The target is a winged helix-turn-helix domain-containing protein from Parabacteroides.

Target sequence: MIQTEEKLEILKQLEKQSNDPDIHIFSPHLLFEKSTKTLKYNGETIKLTRQQQQLLVAFCNAPENTCSINDLCNLVWKGCTVEENTIQQAISRLNITLKPLGLYIQYEFKDSYKLMFIEN

Starting nanobody, numbered sequentially: QVQLVESGGGVVQPGRSLRLSCAASGSLSKFLIMGWYRQAPGKQRELVASINSVNYSTNYADSVKGRFTISRDNSKNTMYLQMNSLKPEDTAVYYCYALRLIGAYPSVENVELYWGQGTQVTVSS

Here is the predicted structure of the unmutated complex.
């Protein structure tokens, strides 16, 4: 209980030190700037395609970093009808880039995907 | 399993300086934010200074701003607090802390919080 309050206080410190609510922090080494759609690892920009940027924006803005297939169609494919396999392939390609950084987009039941962070 | 060990405290006269060290048993790169709290007898613990690991932005309590400087040396896994122009009201036990992200985003469930044992700083004439 005291530990929980201490964590909340320190998390609030972290929020105060960021003047940019646009920043999604995964680790001290890895962050995503939502407005520029830029993924940075140790201060260096990771090359992403426009579609991959749009996918990361969708997941970083979603509650619990979880997006349904319908959400992804609307946000990334602009409401165009696409096959589920197209979405799965796009996520698989993005995971090739993300996995070395400790990120992974995982299929969840009920036709959803979740952005996970795996730290050693 | 991270261990934080403070050192550098002591007894000094007003106007003098001290440098506190906080040595970590592992890499500082694991922490989102680290810093110092202090607690005087009979008083609430208060934040003194903090530094985040993403862009090295710092925050200071108003009472120490301009006098204290937080810094870190990643090659030595050590954080420092340079305390200049010390005043009697700076007398307290100083604790270093560090917060590690262990999940997908910063939340109570996804962080681990570590504390040092504390080091005494006494400023008196």

Every structure and binding outcome here is a computed prediction, not a measurement.

Problem. The starting design is the current lead, and it has no reliable placement on the target, so its old contacts are unknown. If the CDR2 variant N52->R were built, would it beat the current lead at binding?

Solution. Probably not; they are predicted to be even. A long, positive side chain here leaves the placement just as uncertain, and the edit is dropped.

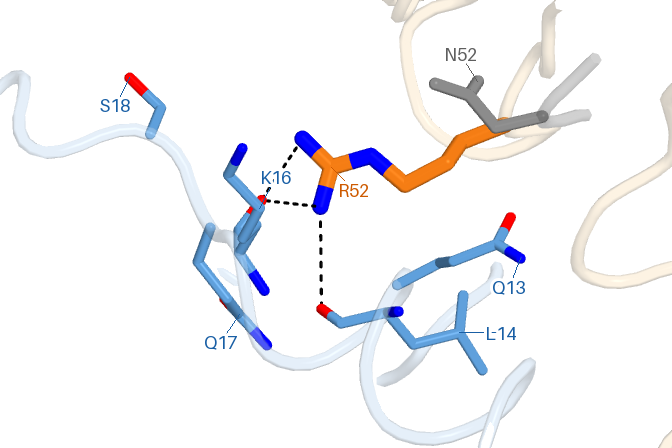
N52->R near target Q13, L14, K16, Q17 and S18, with the old side chain gray, the new one orange and target residues blue. Here and below, any dashes link polar atoms that lie close in one sampled model; the text counts only contacts that most of the models share.

Problem. How do S29->K in CDR1 and R100->K in CDR3, where neither old residue has a known partner, affect recognition of the target?

Solution. Predicted recognition looks essentially the same. Adding one positive charge and exchanging another yields no dependable pose, and neither edit is kept.

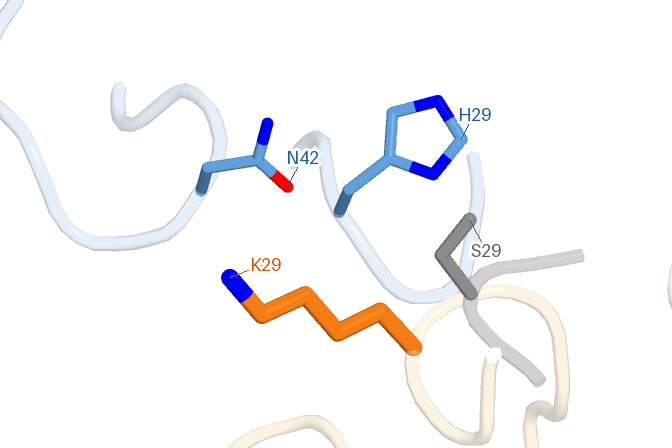
S29->K near target H29 and N42.

Problem. Two CDR2 serines with unknown contacts change, S53->N and S57->R. How does this variant bind compared with the current lead?

Solution. It is expected to bind about as well. Binder N53 brushes target P28 and binder R57 brushes target Q17, probably too lightly to matter. The current lead stays.

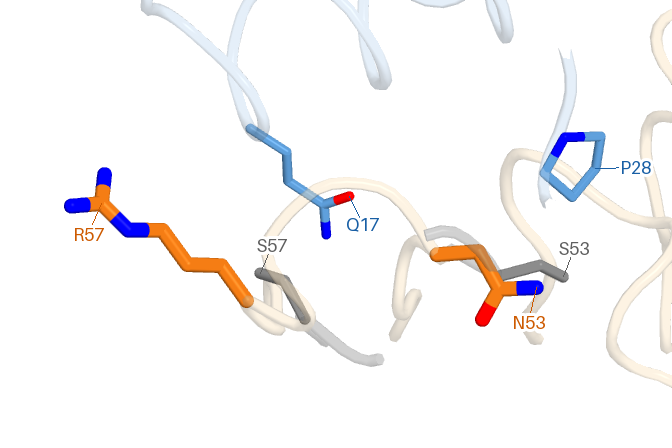
S57->R and S53->N with target Q17 and P28.

Problem. Could N52->H in CDR2, with L99->I and Y105->N in CDR3, boost affinity? The old residues again have no established contacts.

Solution. No, predicted binding falls, and the edits are discarded. The variant has no trustworthy pose, so contacts cannot explain the loss or assign it to one edit.

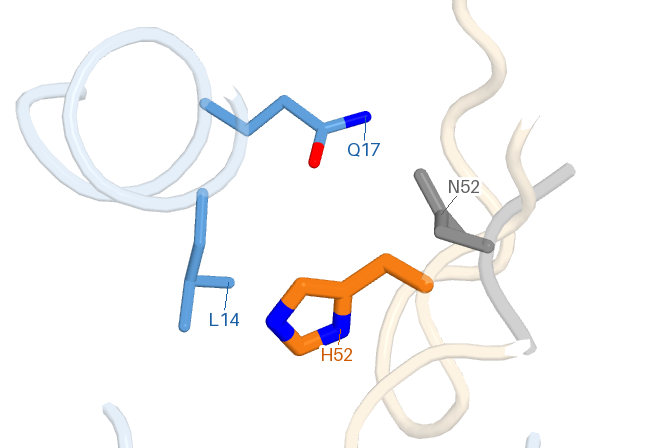
N52->H near target L14 and Q17.

Problem. Do Y97->D and A104->I, at CDR3 positions with no known partners, compromise binding relative to the current lead?

Solution. No, the variant is predicted to match it. Binder D97 grazes target I10, while binder I104 settles against the target's strand residues L103, L115, M116 and F117. That greasy patch should suit isoleucine, but losing an aromatic ring for a charge beside target I10 may offset any gain. Neither edit is kept.

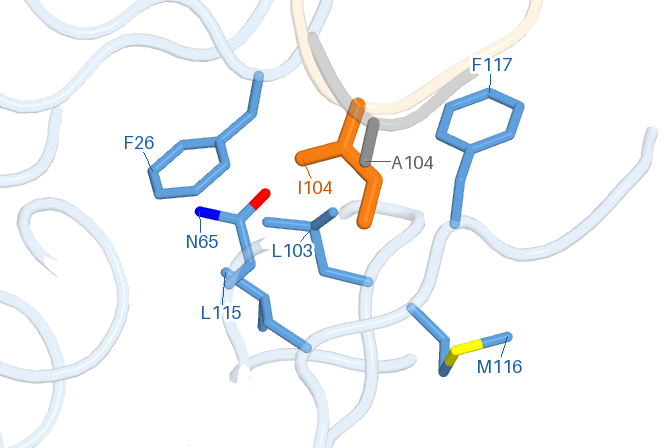
A104->I with target F26, N65, L103, L115, M116 and F117.

Problem. Suppose we build N59->G in CDR2 with L99->M in CDR3, again with the old contacts unknown. Would it outdo the current lead?

Solution. Most likely, yes; predicted binding improves, and this becomes the current lead. Binder M99 lies against the target's helical K7, I10 and L11, and binder G59 lightly meets target Q13 and Q17. Flexible methionine may mould to that largely nonpolar surface while glycine leaves the helix room, though the trial cannot divide the credit.

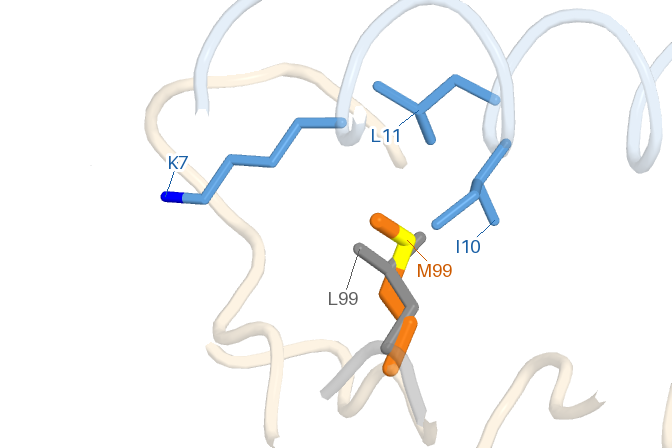
L99->M with target K7, I10 and L11.

Problem. Binder I51 in CDR2 only skims target Q17. What does I51->Q do to recognition?

Solution. Recognition looks unchanged in the prediction. Glutamine skims the same residue without forming a hydrogen bond, suggesting that this position contributes little. I51 stays.

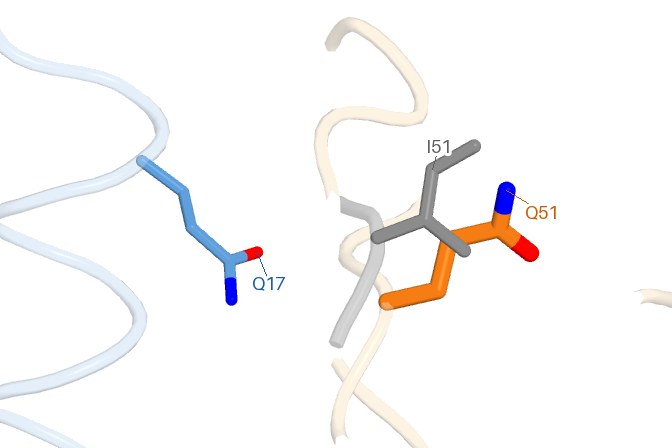
I51->Q with target Q17.

Problem. Binder S53 rests on target P28, and binder G103 in CDR3 grazes target F26 and F117. How does a variant with S53->N and G103->E compare with the current lead?

Solution. It is predicted to bind more weakly and is set aside. Its placement becomes uncertain. Both edits add bulk near the target, so crowding is plausible, but neither can be singled out.

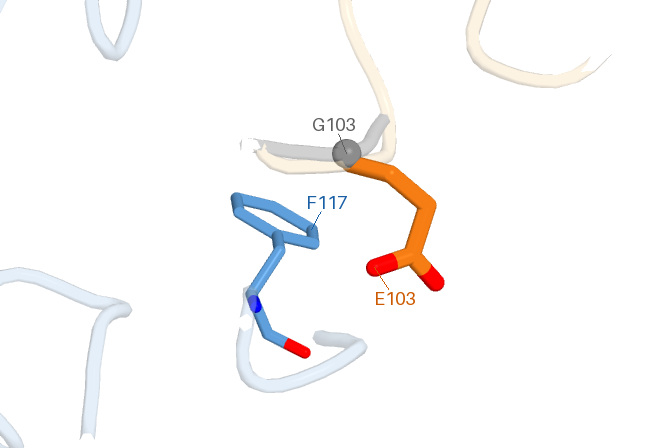
G103->E near target F117, with the variant laid onto the earlier design's pose.

Problem. Binder G59 makes light contact with target Q13 and Q17. Could G59->R raise affinity?

Solution. No, it is expected to reduce binding, and the pose is no longer dependable. A long, charged side chain may not fit so close to the helix. Glycine is retained.

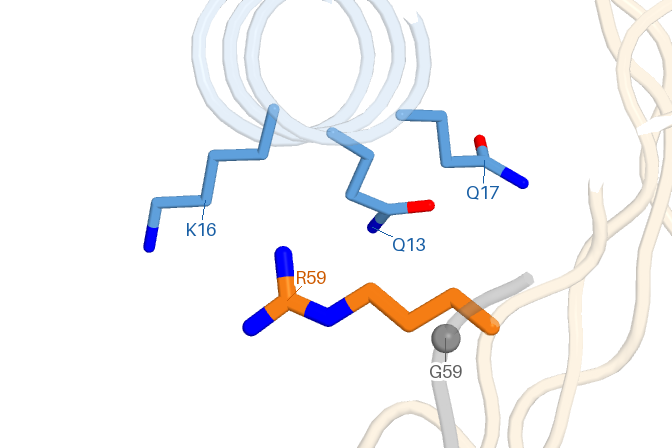
G59->R near target Q13, K16 and Q17.

Problem. Binder T58 in CDR2 brushes target Q17, and binder I102 in CDR3 brushes target F117. Do T58->I and I102->F compromise binding?

Solution. Yes, according to the prediction, and both are dropped. No reliable pose remains to show why. Extra hydrophobic bulk at these marginal contacts does not seem to pay, at least in combination.

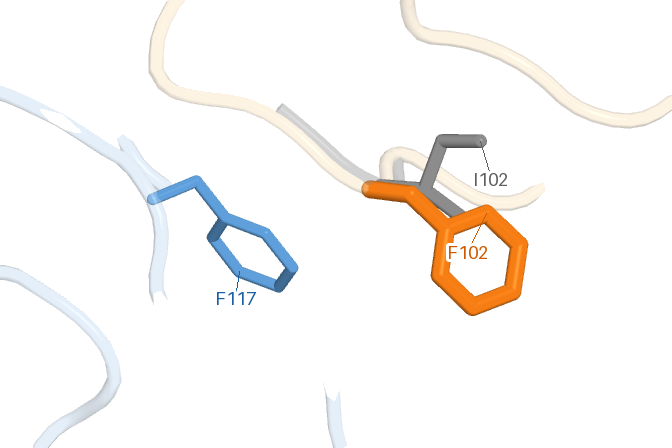
I102->F near target F117, with the variant laid onto the earlier design's pose.

Problem. Binder N52 lies against target L14 and hydrogen-bonds to target Q17, while binder P106 in CDR3 also touches that L14. Would a variant with N52->I and P106->I beat the current lead?

Solution. Most likely, yes, and by a large predicted margin; it becomes the current lead. Binder I52 covers target L14 and Q17, and binder I106 reaches I25 on a target strand. Binder V54 gains a backbone-to-backbone hydrogen bond with target P28, binder L32 meets target S27, and binder S50 now bonds to target Q17 through its backbone instead of its side chain. Binder N55 loses its bond to target Q17, and binder L101 leaves target F26. Burying nonpolar surface plausibly outweighs these losses, though the credit belongs to the pair.

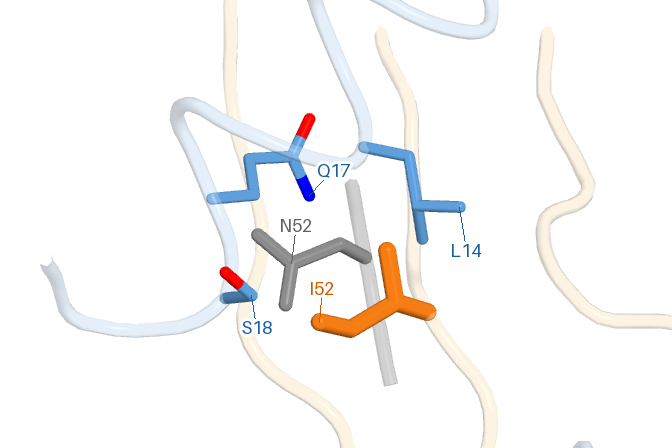
N52->I with target L14, Q17 and S18.

Problem. Binder K30 in CDR1 grazes target P28, and binder I102 now has no consistent partner. How do K30->D and I102->L affect recognition?

Solution. Predicted recognition suffers, and neither is kept. Binder D30 skims target P28 and H29, and binder L102 skims target E119. Some packing appears elsewhere, but binder S29 loses its hydrogen bond to target H29, and binder S50 and S57 lose theirs to target Q17. Those losses may explain the decline, but either edit could cause them.

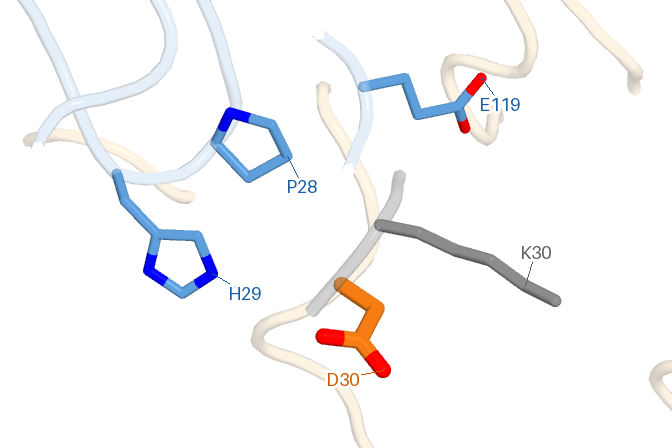
K30->D with target P28, H29 and E119.

Problem. Binder G59 lightly touches target Q13 and Q17, and binder I106 sits against target I25. With the reversions G59->N and I106->P, how does binding compare?

Solution. It is predicted to be far weaker, so the current lead stands. Binder N59 presses on target Q17, and binder P106 still reaches target I25. Despite new hydrogen bonds elsewhere, binder I33, V54 and M99 lose their packing with target I10, H29 and K7, respectively. A larger residue at 59, a stiffer loop at 106, or both may shift how the nanobody sits.

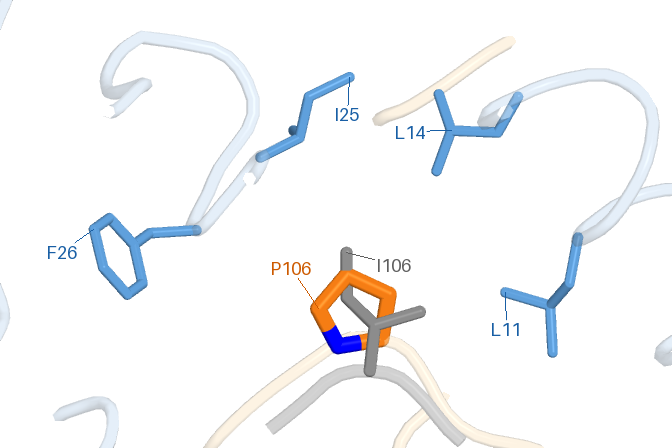
I106->P with target L11, L14, I25 and F26.

Problem. Binder K30 brushes target P28, binder Y56 in CDR2 has no lasting contact, and binder G103 brushes target F117. Could K30->R, Y56->G and G103->E together boost affinity?

Solution. Yes, they are predicted to, and all are carried forward. The contacts do not explain it: the new residues touch much what the old ones did, and binder A104 loses contact with target M116. Glutamate at 103, earlier part of a losing pair, appears acceptable in this setting.

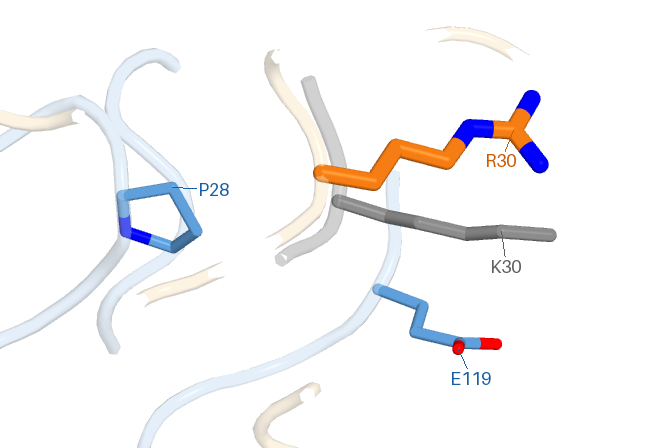
K30->R with target P28 and E119.

Problem. Binder R30 only grazes target P28. Does R30->D compromise binding?

Solution. No, it is a predicted improvement and gives the new current lead. Binder D30 hydrogen-bonds to H29 in a target loop, a good job for a short carboxylate. Binder L32 moves from target S27 and P28 to L14, the binder's G59 backbone bonds to target Q17, and binder E103 meets target M116, although binder R100 loses a salt bridge with target E119. Aspartate at 30 also appeared in a losing trial, without this hydrogen bond, so its value probably depends on the rest of the binder.

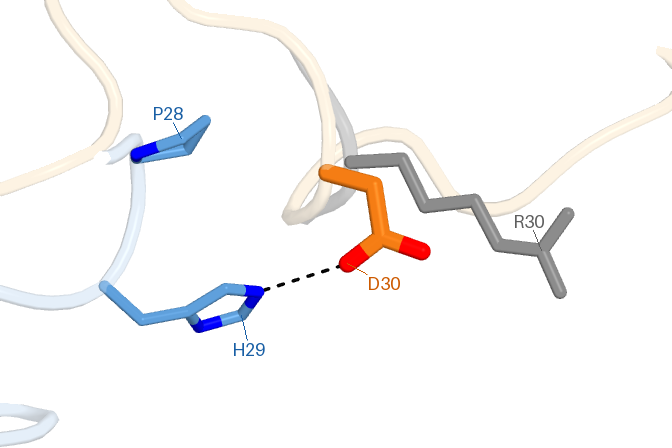
R30->D with target P28 and H29.

Problem. Binder I52 covers target L14 and Q17, and binder M99 lies on target K7, I10 and L11. Binder E103 touches target M116 and bonds to the backbone of target F117. Would a variant with I52->S, M99->A and E103->G surpass the current lead?

Solution. Probably not; it is predicted to fall far short and is discarded. It has no reliable placement. Shrinking all these side chains presumably strips away both packing and a hydrogen bond, in unknown shares.

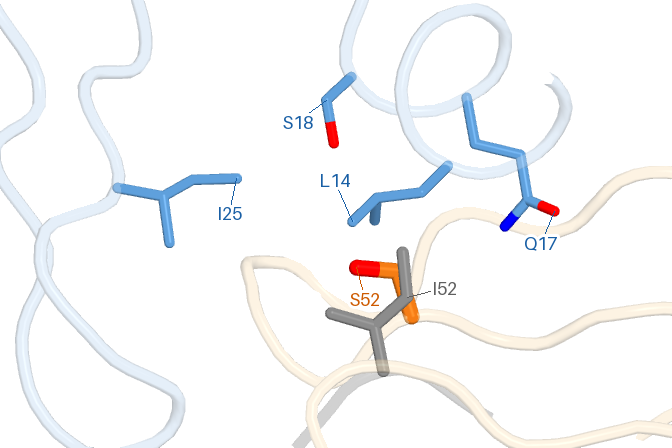
I52->S near target L14, Q17, S18 and I25.

Problem. In CDR1, the binder's S29 backbone bonds to target H29, and binder L32 rests against target L14. What do S29->I and L32->D do to recognition?

Solution. Predicted recognition suffers badly, the pose becomes uncertain, and both are dropped. Placing a charge against a leucine is likely costly, though branched isoleucine at 29 could also distort the loop.

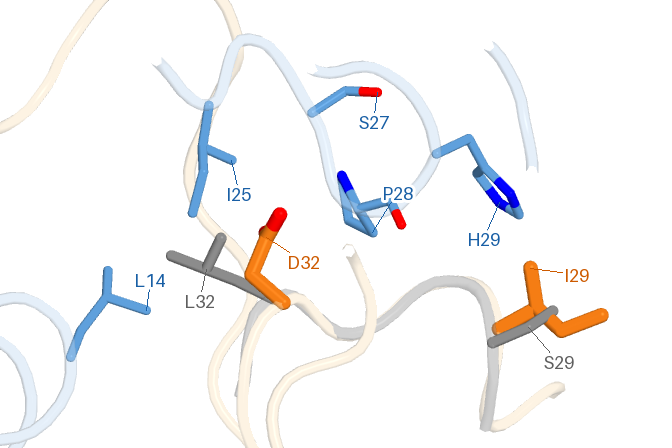
L32->D and S29->I near target L14, I25, S27, P28 and H29, with the variant laid onto the earlier design's pose.

Problem. Binder I51 still just skims target Q17. How does the I51->F variant bind compared with the current lead?

Solution. It is expected to bind about equally, so I51 stays. Phenylalanine skims the same residue. Binder W115 gains contact with target M1, while binder S57 loses a bond to target Q17 and binder V108 leaves target K7. Like glutamine earlier, the ring suggests a tolerant position.

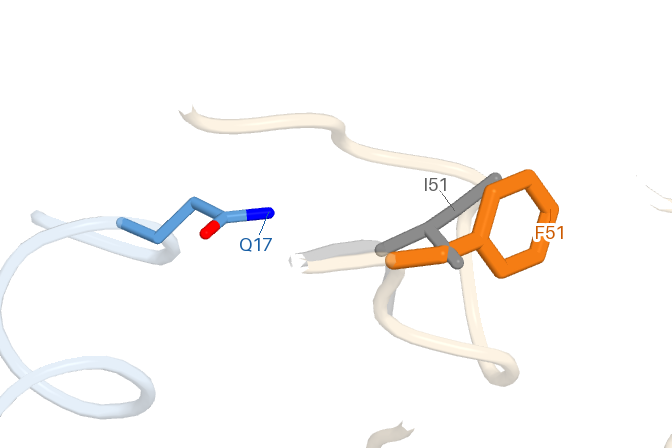
I51->F with target Q17.

The best design overall is the current lead formed by R30->D. It differs from the start by K30->D, N52->I, Y56->G, N59->G, L99->M, G103->E and P106->I, has a confidently modelled interface, and is predicted to bind far better.

Final sequence: QVQLVESGGGVVQPGRSLRLSCAASGSLSDFLIMGWYRQAPGKQRELVASIISVNGSTGYADSVKGRFTISRDNSKNTMYLQMNSLKPEDTAVYYCYAMRLIEAYISVENVELYWGQGTQVTVSS

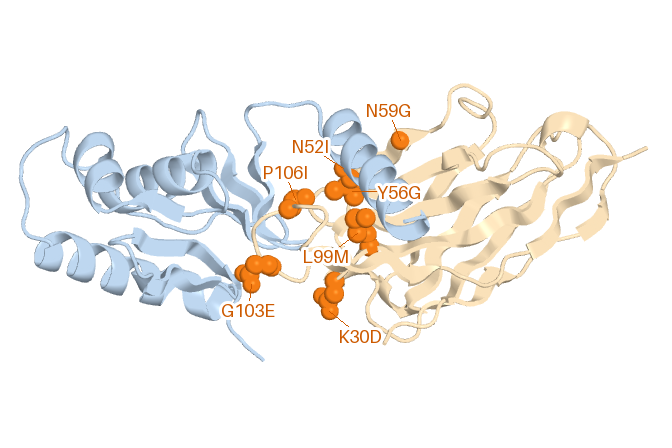
The final complex, with the target pale blue, the binder pale orange and side chains that differ from the start as orange spheres.

What does this target want from a binder? The predictions chiefly favor nonpolar cover for its helical K7, I10, L11 and L14 and the nearby strand residue I25. Binder L32, I33, I52, Y97, M99 and I106 supply it, with V108, V111 and L113 also lying against target K7. Binder V54 spans target I25 and P28 through L31, while binder L101, E103 and A104 meet the M116 and F117 patch, and binder Y105 rests on the target's P63 to N65 loop.

Around that core, the predictions favor well-placed hydrogen bonds: binder S50, S57 and G59 to target Q17, binder S29 and D30 to target H29, framework Y37 to target E9, and binder E103 to the target's F117 backbone. They favor glycine at binder position 59 and, in the final setting, aspartate at 30, while position 51 tolerates varied side chains. They disfavor arginine at 59 and, on the evidence of combined edits only, a charge at 32, small side chains at 52 and 99, proline at 106, and replacing I102 with leucine or phenylalanine.